Student: The target is HyaF, a hydrogenase-1 operon protein from Enterobacteriaceae.

Its sequence: MWQAATADTLPDDSLLPPPVAGLMNGLPLAHELLAHVRDPALQPHSINLTQLPLSEADRLFLARLCGHGNIQIRISGYGESQINATALRHLWHVRCLDALKGPLLDSYEICPLPELVLAAPEDLADSRQRLDEVCRWLETR

The starting minibinder: MSNHEAVRRIHELLRRGAEVIASARDSDGRIHTFKGTVRRPSQLGTVLEQLSAFTRDFRAREAAR

Predicted starting complex, target first:
Amino acid sequence: MWQAATADTLPDDSLLPPPVAGLMNGLPLAHELLAHVRDPALQPHSINLTQLPLSEADRLFLARLCGHGNIQIRISGYGESQINATALRHLWHVRCLDALKGPLLDSYEICPLPELVLAAPEDLADSRQRLDEVCRWLETR
Amino acid sequence: MSNHEAVRRIHELLRRGAEVIASARDSDGRIHTFKGTVRRPSQLGTVLEQLSAFTRDFRAREAAR
Repeated sequence: MWQAATADTLPDDSLLPPPVAGLMNGLPLAHELLAHVRDPALQPHSINLTQLPLSEADRLFLARLCGHGNIQIRISGYGESQINATALRHLWHVRCLDALKGPLLDSYEICPLPELVLAAPEDLADSRQRLDEVCRWLETR
Repeated sequence: MSNHEAVRRIHELLRRGAEVIASARDSDGRIHTFKGTVRRPSQLGTVLEQLSAFTRDFRAREAAR
């Protein structure tokens, strides 16, 4: 379960740049994310935060850096999961919490579509079987 | 655990049925919302593709036909 000691990133001092106090892994992770986003090849990449020691300041820093995009998906029932587009192209923030086991996934995904929304192999096999049945029915007409 | 392992676990949980609320803001500022129950990851993929279409420039796509 990821929780970090909360660092208060407020107050806002407009005379000085915001301090980076309380950051641990947030700054190196930001560099890694930006390097992949800036790569013109834009190869798929995933940065898994689930088991990293992240302070509240780290999480806030990354969220502010990545921003908010135009798409939000919330999934509930077994717990709660969120898939949020960021303001950075092809960068998604995915968080999944199991009601019984706690955090399962917290990641930044550089991809056109996050893995979570892709069809599972067994779902594809079921679809092929149904399509095959329909095709056979059509051929006997 | 790896992303793959976590995704597989979430997909297992999804098959029990999960409530989805999803939204997209288009270039005109309008909000498009989906609400429903899903059981398969491909249903989430379909929702996401439809939402993504609202965020793209429709006129540029129509002109390219």

Where does it sit?

Tutor: Its first strand pairs with the target's N70 to S76, while its helices cover hydrophobic target residues including I71, L104, L116 and V117. All structures here are computed, and every effect on binding comes from calculation rather than experiment.

Student: What does the binder replacement R9Q do?

Tutor: Predicted binding is unchanged. This first-helix arginine forms a salt bridge with the target's D98 but sits near its positive K101. Glutamine gives up both attraction and repulsion, which may cancel.

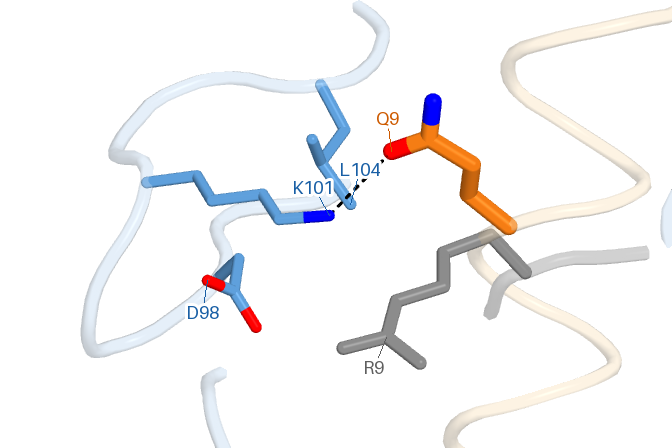
R9Q near target D98, K101 and L104, with the old side chain gray, the new one orange and target residues blue. The close-ups each come from a single predicted structure, whose polar contacts are dashed; a bond that most other predictions lack is treated as absent in the text.

Student: And L48F, in the second helix?

Tutor: It makes no real difference to predicted binding. Phenylalanine keeps leucine's contacts with target I71, W92, L113 and V117, trading I73 for P114. Either hydrophobic side chain seems to suit.

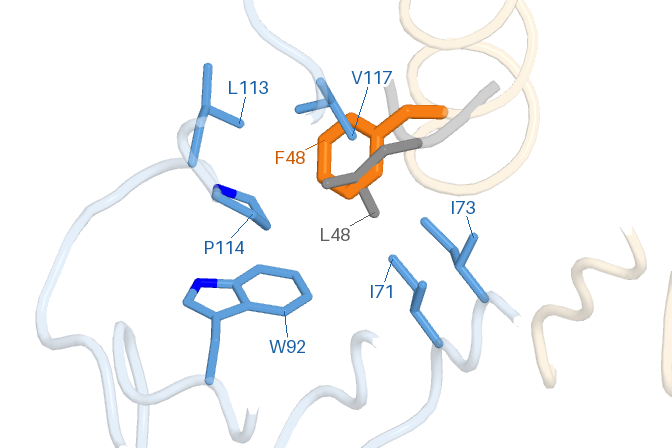
L48F with target I71, I73, W92, L113, P114 and V117.

Student: What about A24L, in the first strand?

Tutor: Predicted binding is greatly reduced. Leucine presses against target N70 and I71, which alanine only grazes, but binder L48 loses target I71 and W92. The bulk may disturb neighboring packing.

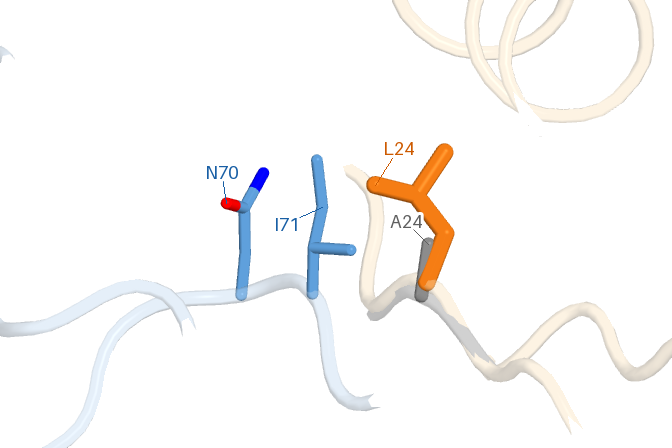
A24L beside target N70 and I71.

Student: How does P41Q fare?

Tutor: It is computed to be strongly unfavorable. Glutamine adds a hydrogen bond to the target's L118 backbone, but the binder shifts, losing its H11 bond to target L116 and its R15 salt bridge to target D123. Proline makes little contact, so it may matter by shaping the second helix's start.

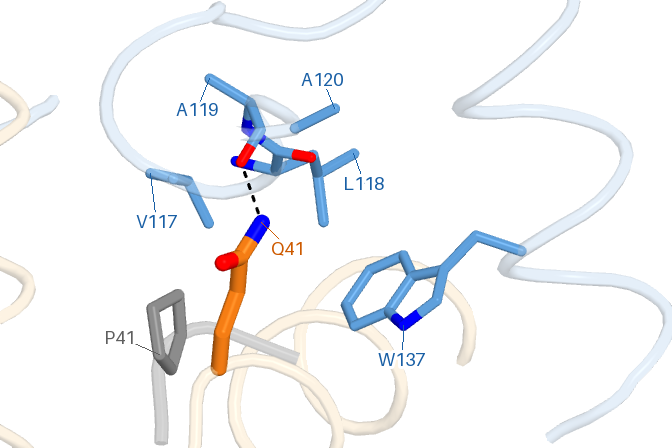
P41Q near target V117, L118, A119 and A120, with the old binder laid onto the new pose.

Student: And R25K?

Tutor: Predicted binding holds steady. Both residues pair with target N70 through the backbone, which needs no particular side chain.

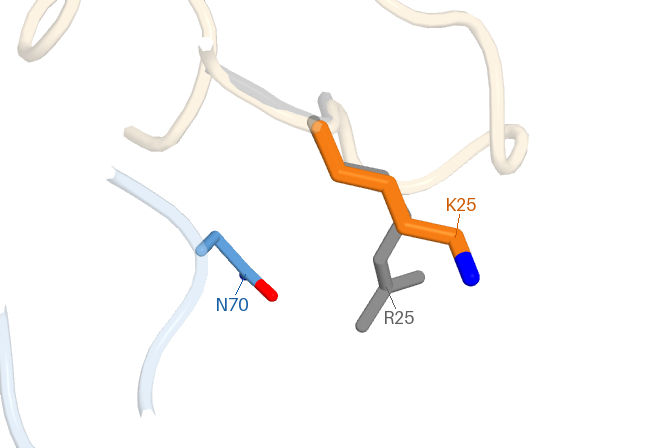
R25K beside target N70.

Student: What happens with A24Y?

Tutor: Predicted binding is sharply reduced. Tyrosine reaches target N70, but binder L48 again loses target I71 and W92, suggesting crowding in this baseline.

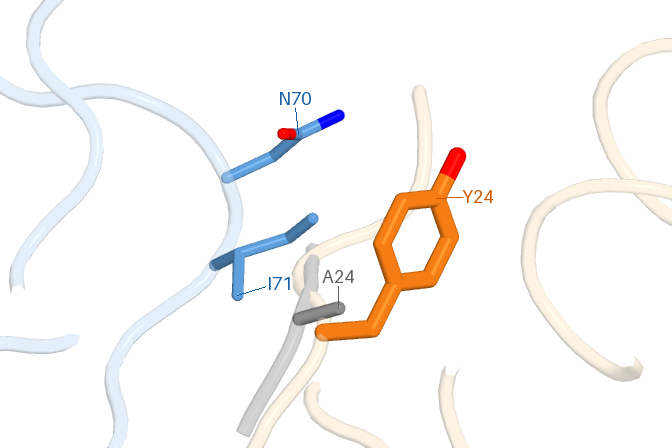
A24Y beside target N70 and I71.

Student: And N3F+E19S+S42F?

Tutor: The combination is computed to be unfavorable. In the first helix, F3 exchanges hydrogen bonds to target S46, N48 and E109 for packing. S19 keeps its backbone pairing, F42 leaves target A119, and the binder moves. No single replacement can be blamed.

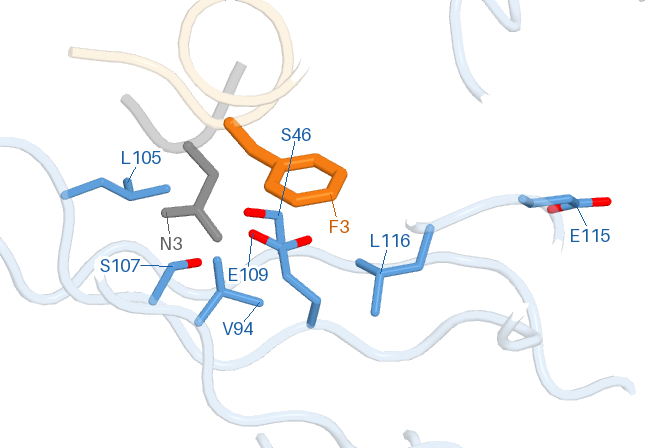
N3F with target S46, V94, E109, L116 and nearby residues.

Student: What about I21T+S23K+S42D?

Tutor: Predicted binding is improved, making this the baseline. T21 and K23 retain backbone bonds to target R74 and Q72, while D42 keeps target A119 despite the nearby negative D123. Binder R8 gains a salt bridge to target E122, and binder R25 reaches target L10 and P11. These indirect gains may help, but the credit is shared.

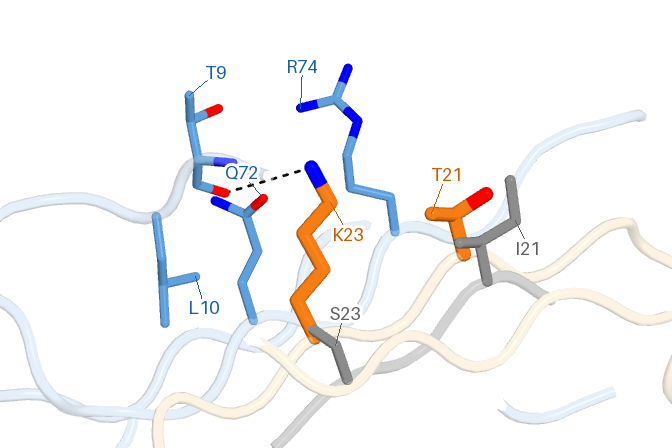
S23K and I21T with target T9, L10, Q72 and R74.

Student: And E19V+R25H+P41W?

Tutor: This variant is computed to be highly unfavorable. It alters two strand residues that pair with target S76 and N70, plus the proline. No reliable placement emerges, so contacts cannot explain the result.

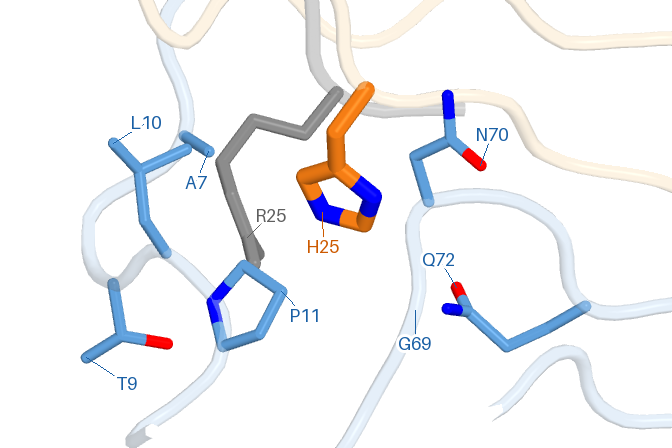
R25H with target L10, P11, N70 and nearby residues.

Student: How about N3V+R40Q+L51V?

Tutor: Predicted binding stays level. V3 loses its hydrogen bonds but still rests against target N48 and L105. Loop residue Q40 and second-helix V51 draw back from target D123 and I71. Those contacts appear dispensable here.

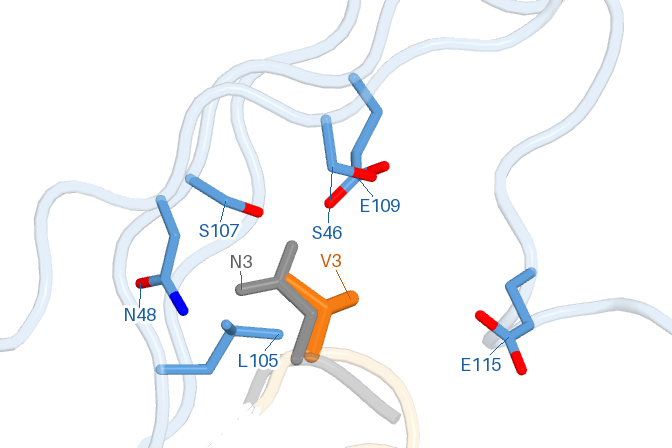
N3V with target S46, N48, L105, E109 and nearby residues.

Student: And N3S+R40N+L51F?

Tutor: Predicted binding is much reduced. S3 still bonds to target S46 and E109, and N40 leaves target D123. F51 keeps target W2 but loses I71 and I73, and binder A22 also loses target I73. The ring may fit poorly, though it is not tested alone.

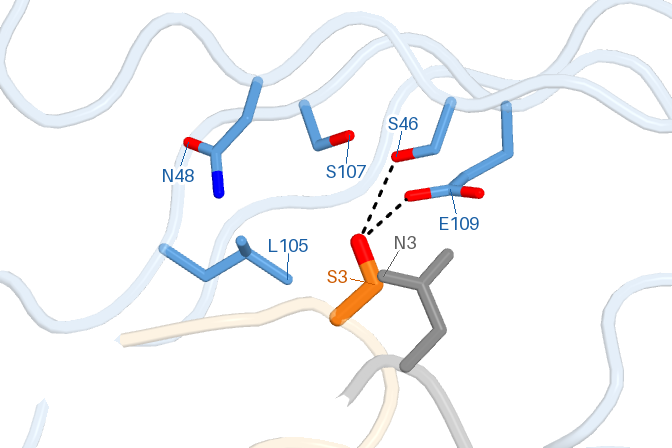
N3S with target S46, N48, L105, S107 and E109.

Student: What does R59L do?

Tutor: It is computed to be favorable and is carried forward. Arginine, late in the second helix, has no lasting target contact, whereas leucine meets target I71, plausibly extending the hydrophobic interface. The binder also resettles, bringing its L14 onto target I75 and losing its R8 salt bridge.

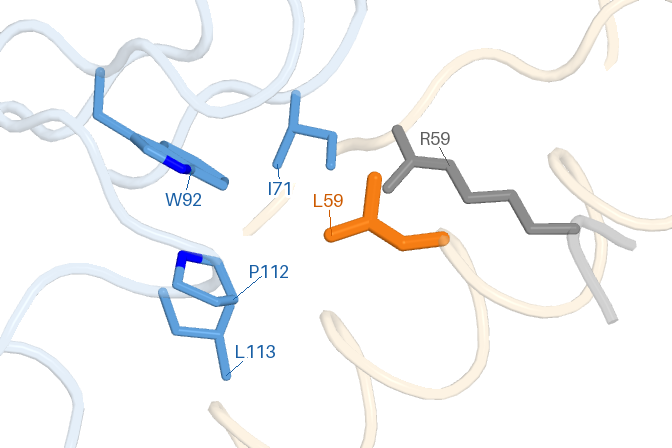
R59L near target I71, W92, P112 and L113, with the old binder laid onto the new pose.

Student: And N3D+I10V+V20G?

Tutor: Predicted binding is essentially unchanged. D3 hydrogen-bonds to target S46 and N48, though near the negative E109. V10 retains target C96, L104 and L116, while G20 largely gives up target I75. The trimming seems tolerated in this combination.

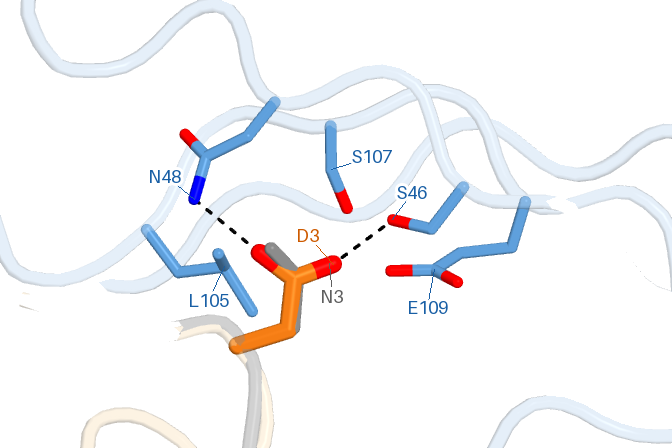
N3D with target S46, N48, L105, S107 and E109.

Student: What about R16Q+G45F+L51R?

Tutor: Predicted binding is heavily reduced. Q16 withdraws from target Y78, F45 adds bulk against target L113 and V117, R51 abandons target I73 and V117, and the binder shifts. Crowding or charge in a hydrophobic region could be responsible.

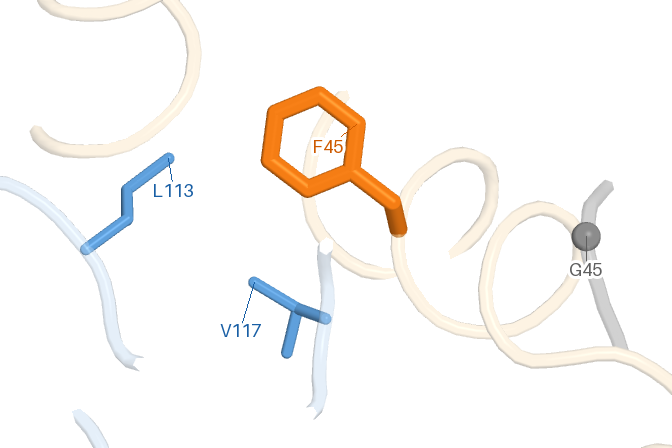
G45F near target L113 and V117, with the old binder laid onto the new pose.

Student: And S2Q+E19H+A24Y?

Tutor: The computed effect is neutral. Q2 only brushes the target, H19 keeps the backbone bond to target S76, and Y24 lies against target I71. Tyrosine's earlier penalty therefore depends on context: the altered baseline may make room, or the accompanying replacements may compensate.

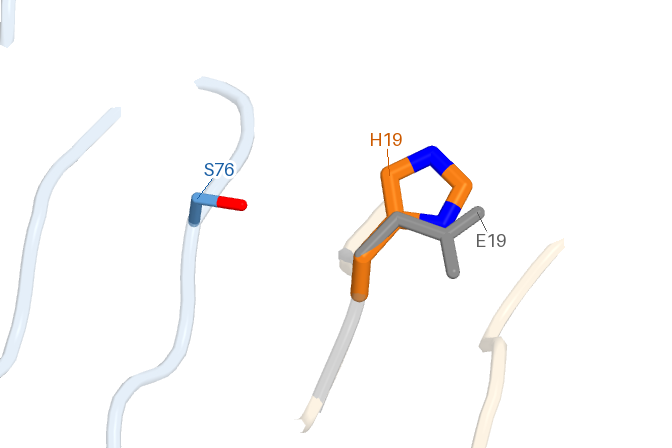
E19H beside target S76.

Student: How does K23L fare?

Tutor: No appreciable change in binding is predicted. The backbone bond to target Q72 persists, so lysine's charge seems unnecessary.

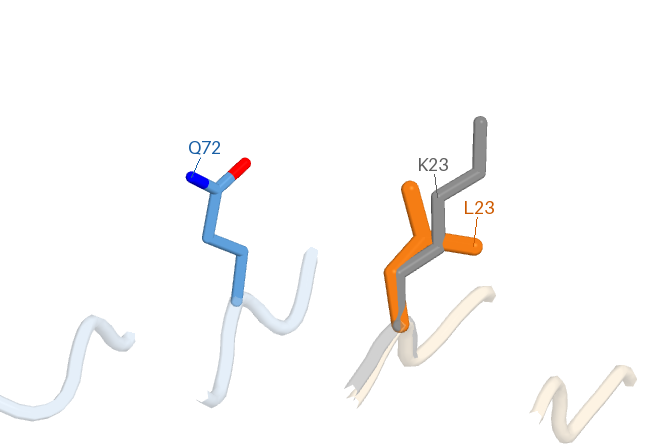
K23L beside target Q72.

Student: And R16Y?

Tutor: Predicted binding is about the same. Arginine lies against target Y78 from the first helix, while tyrosine only skims it, suggesting a minor contact.

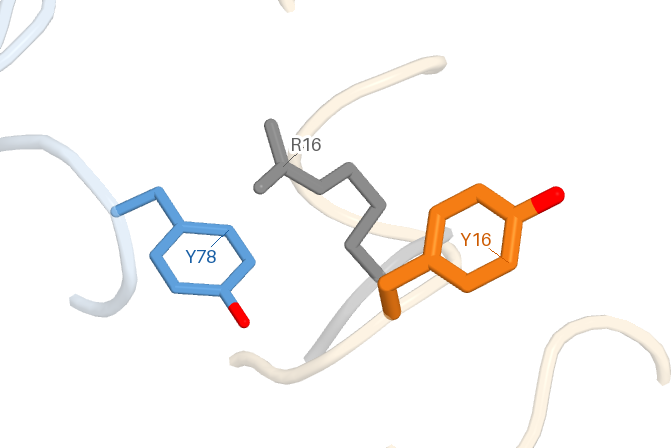
R16Y beside target Y78.

Student: Which design is best overall?

Tutor: The one carrying I21T+S23K+S42D+R59L, with predicted binding greatly improved over the start and a confidently modelled interface.

Its sequence: MSNHEAVRRIHELLRRGAEVTAKARDSDGRIHTFKGTVRRPDQLGTVLEQLSAFTRDFLAREAAR

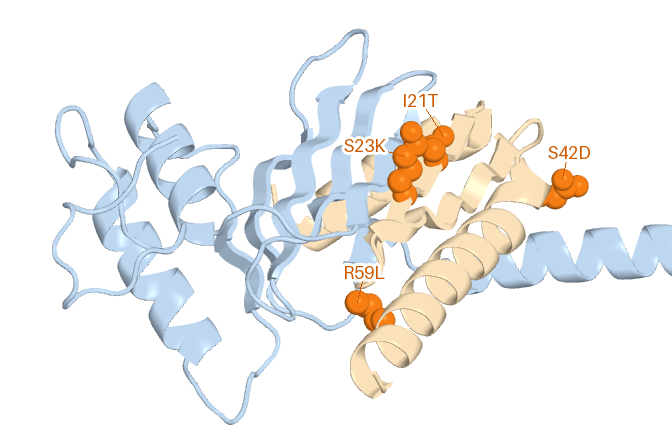
The final complex, target pale blue and binder pale orange, with side chains that differ from the start as orange spheres.

Student: So what does this target want from a binder?

Tutor: The predictions favor backbone pairing from binder positions 19, 21, 23 and 25 to target S76, R74, Q72 and N70, with latitude in side chains. They favor hydrophobic residues around that strand: binder V7 and I10 against target L116, L48 and L51 against target V117, and especially L59 against target I71. In the final model, binder R15 and D42 add salt bridges to target D123 and R130, though neither is tested alone.

The predictions also favor keeping binder P41 and being cautious with bulk at 24. Large residues at 45 and an aromatic or charged residue at 51 are best avoided, with the caveat that they appear only in combinations.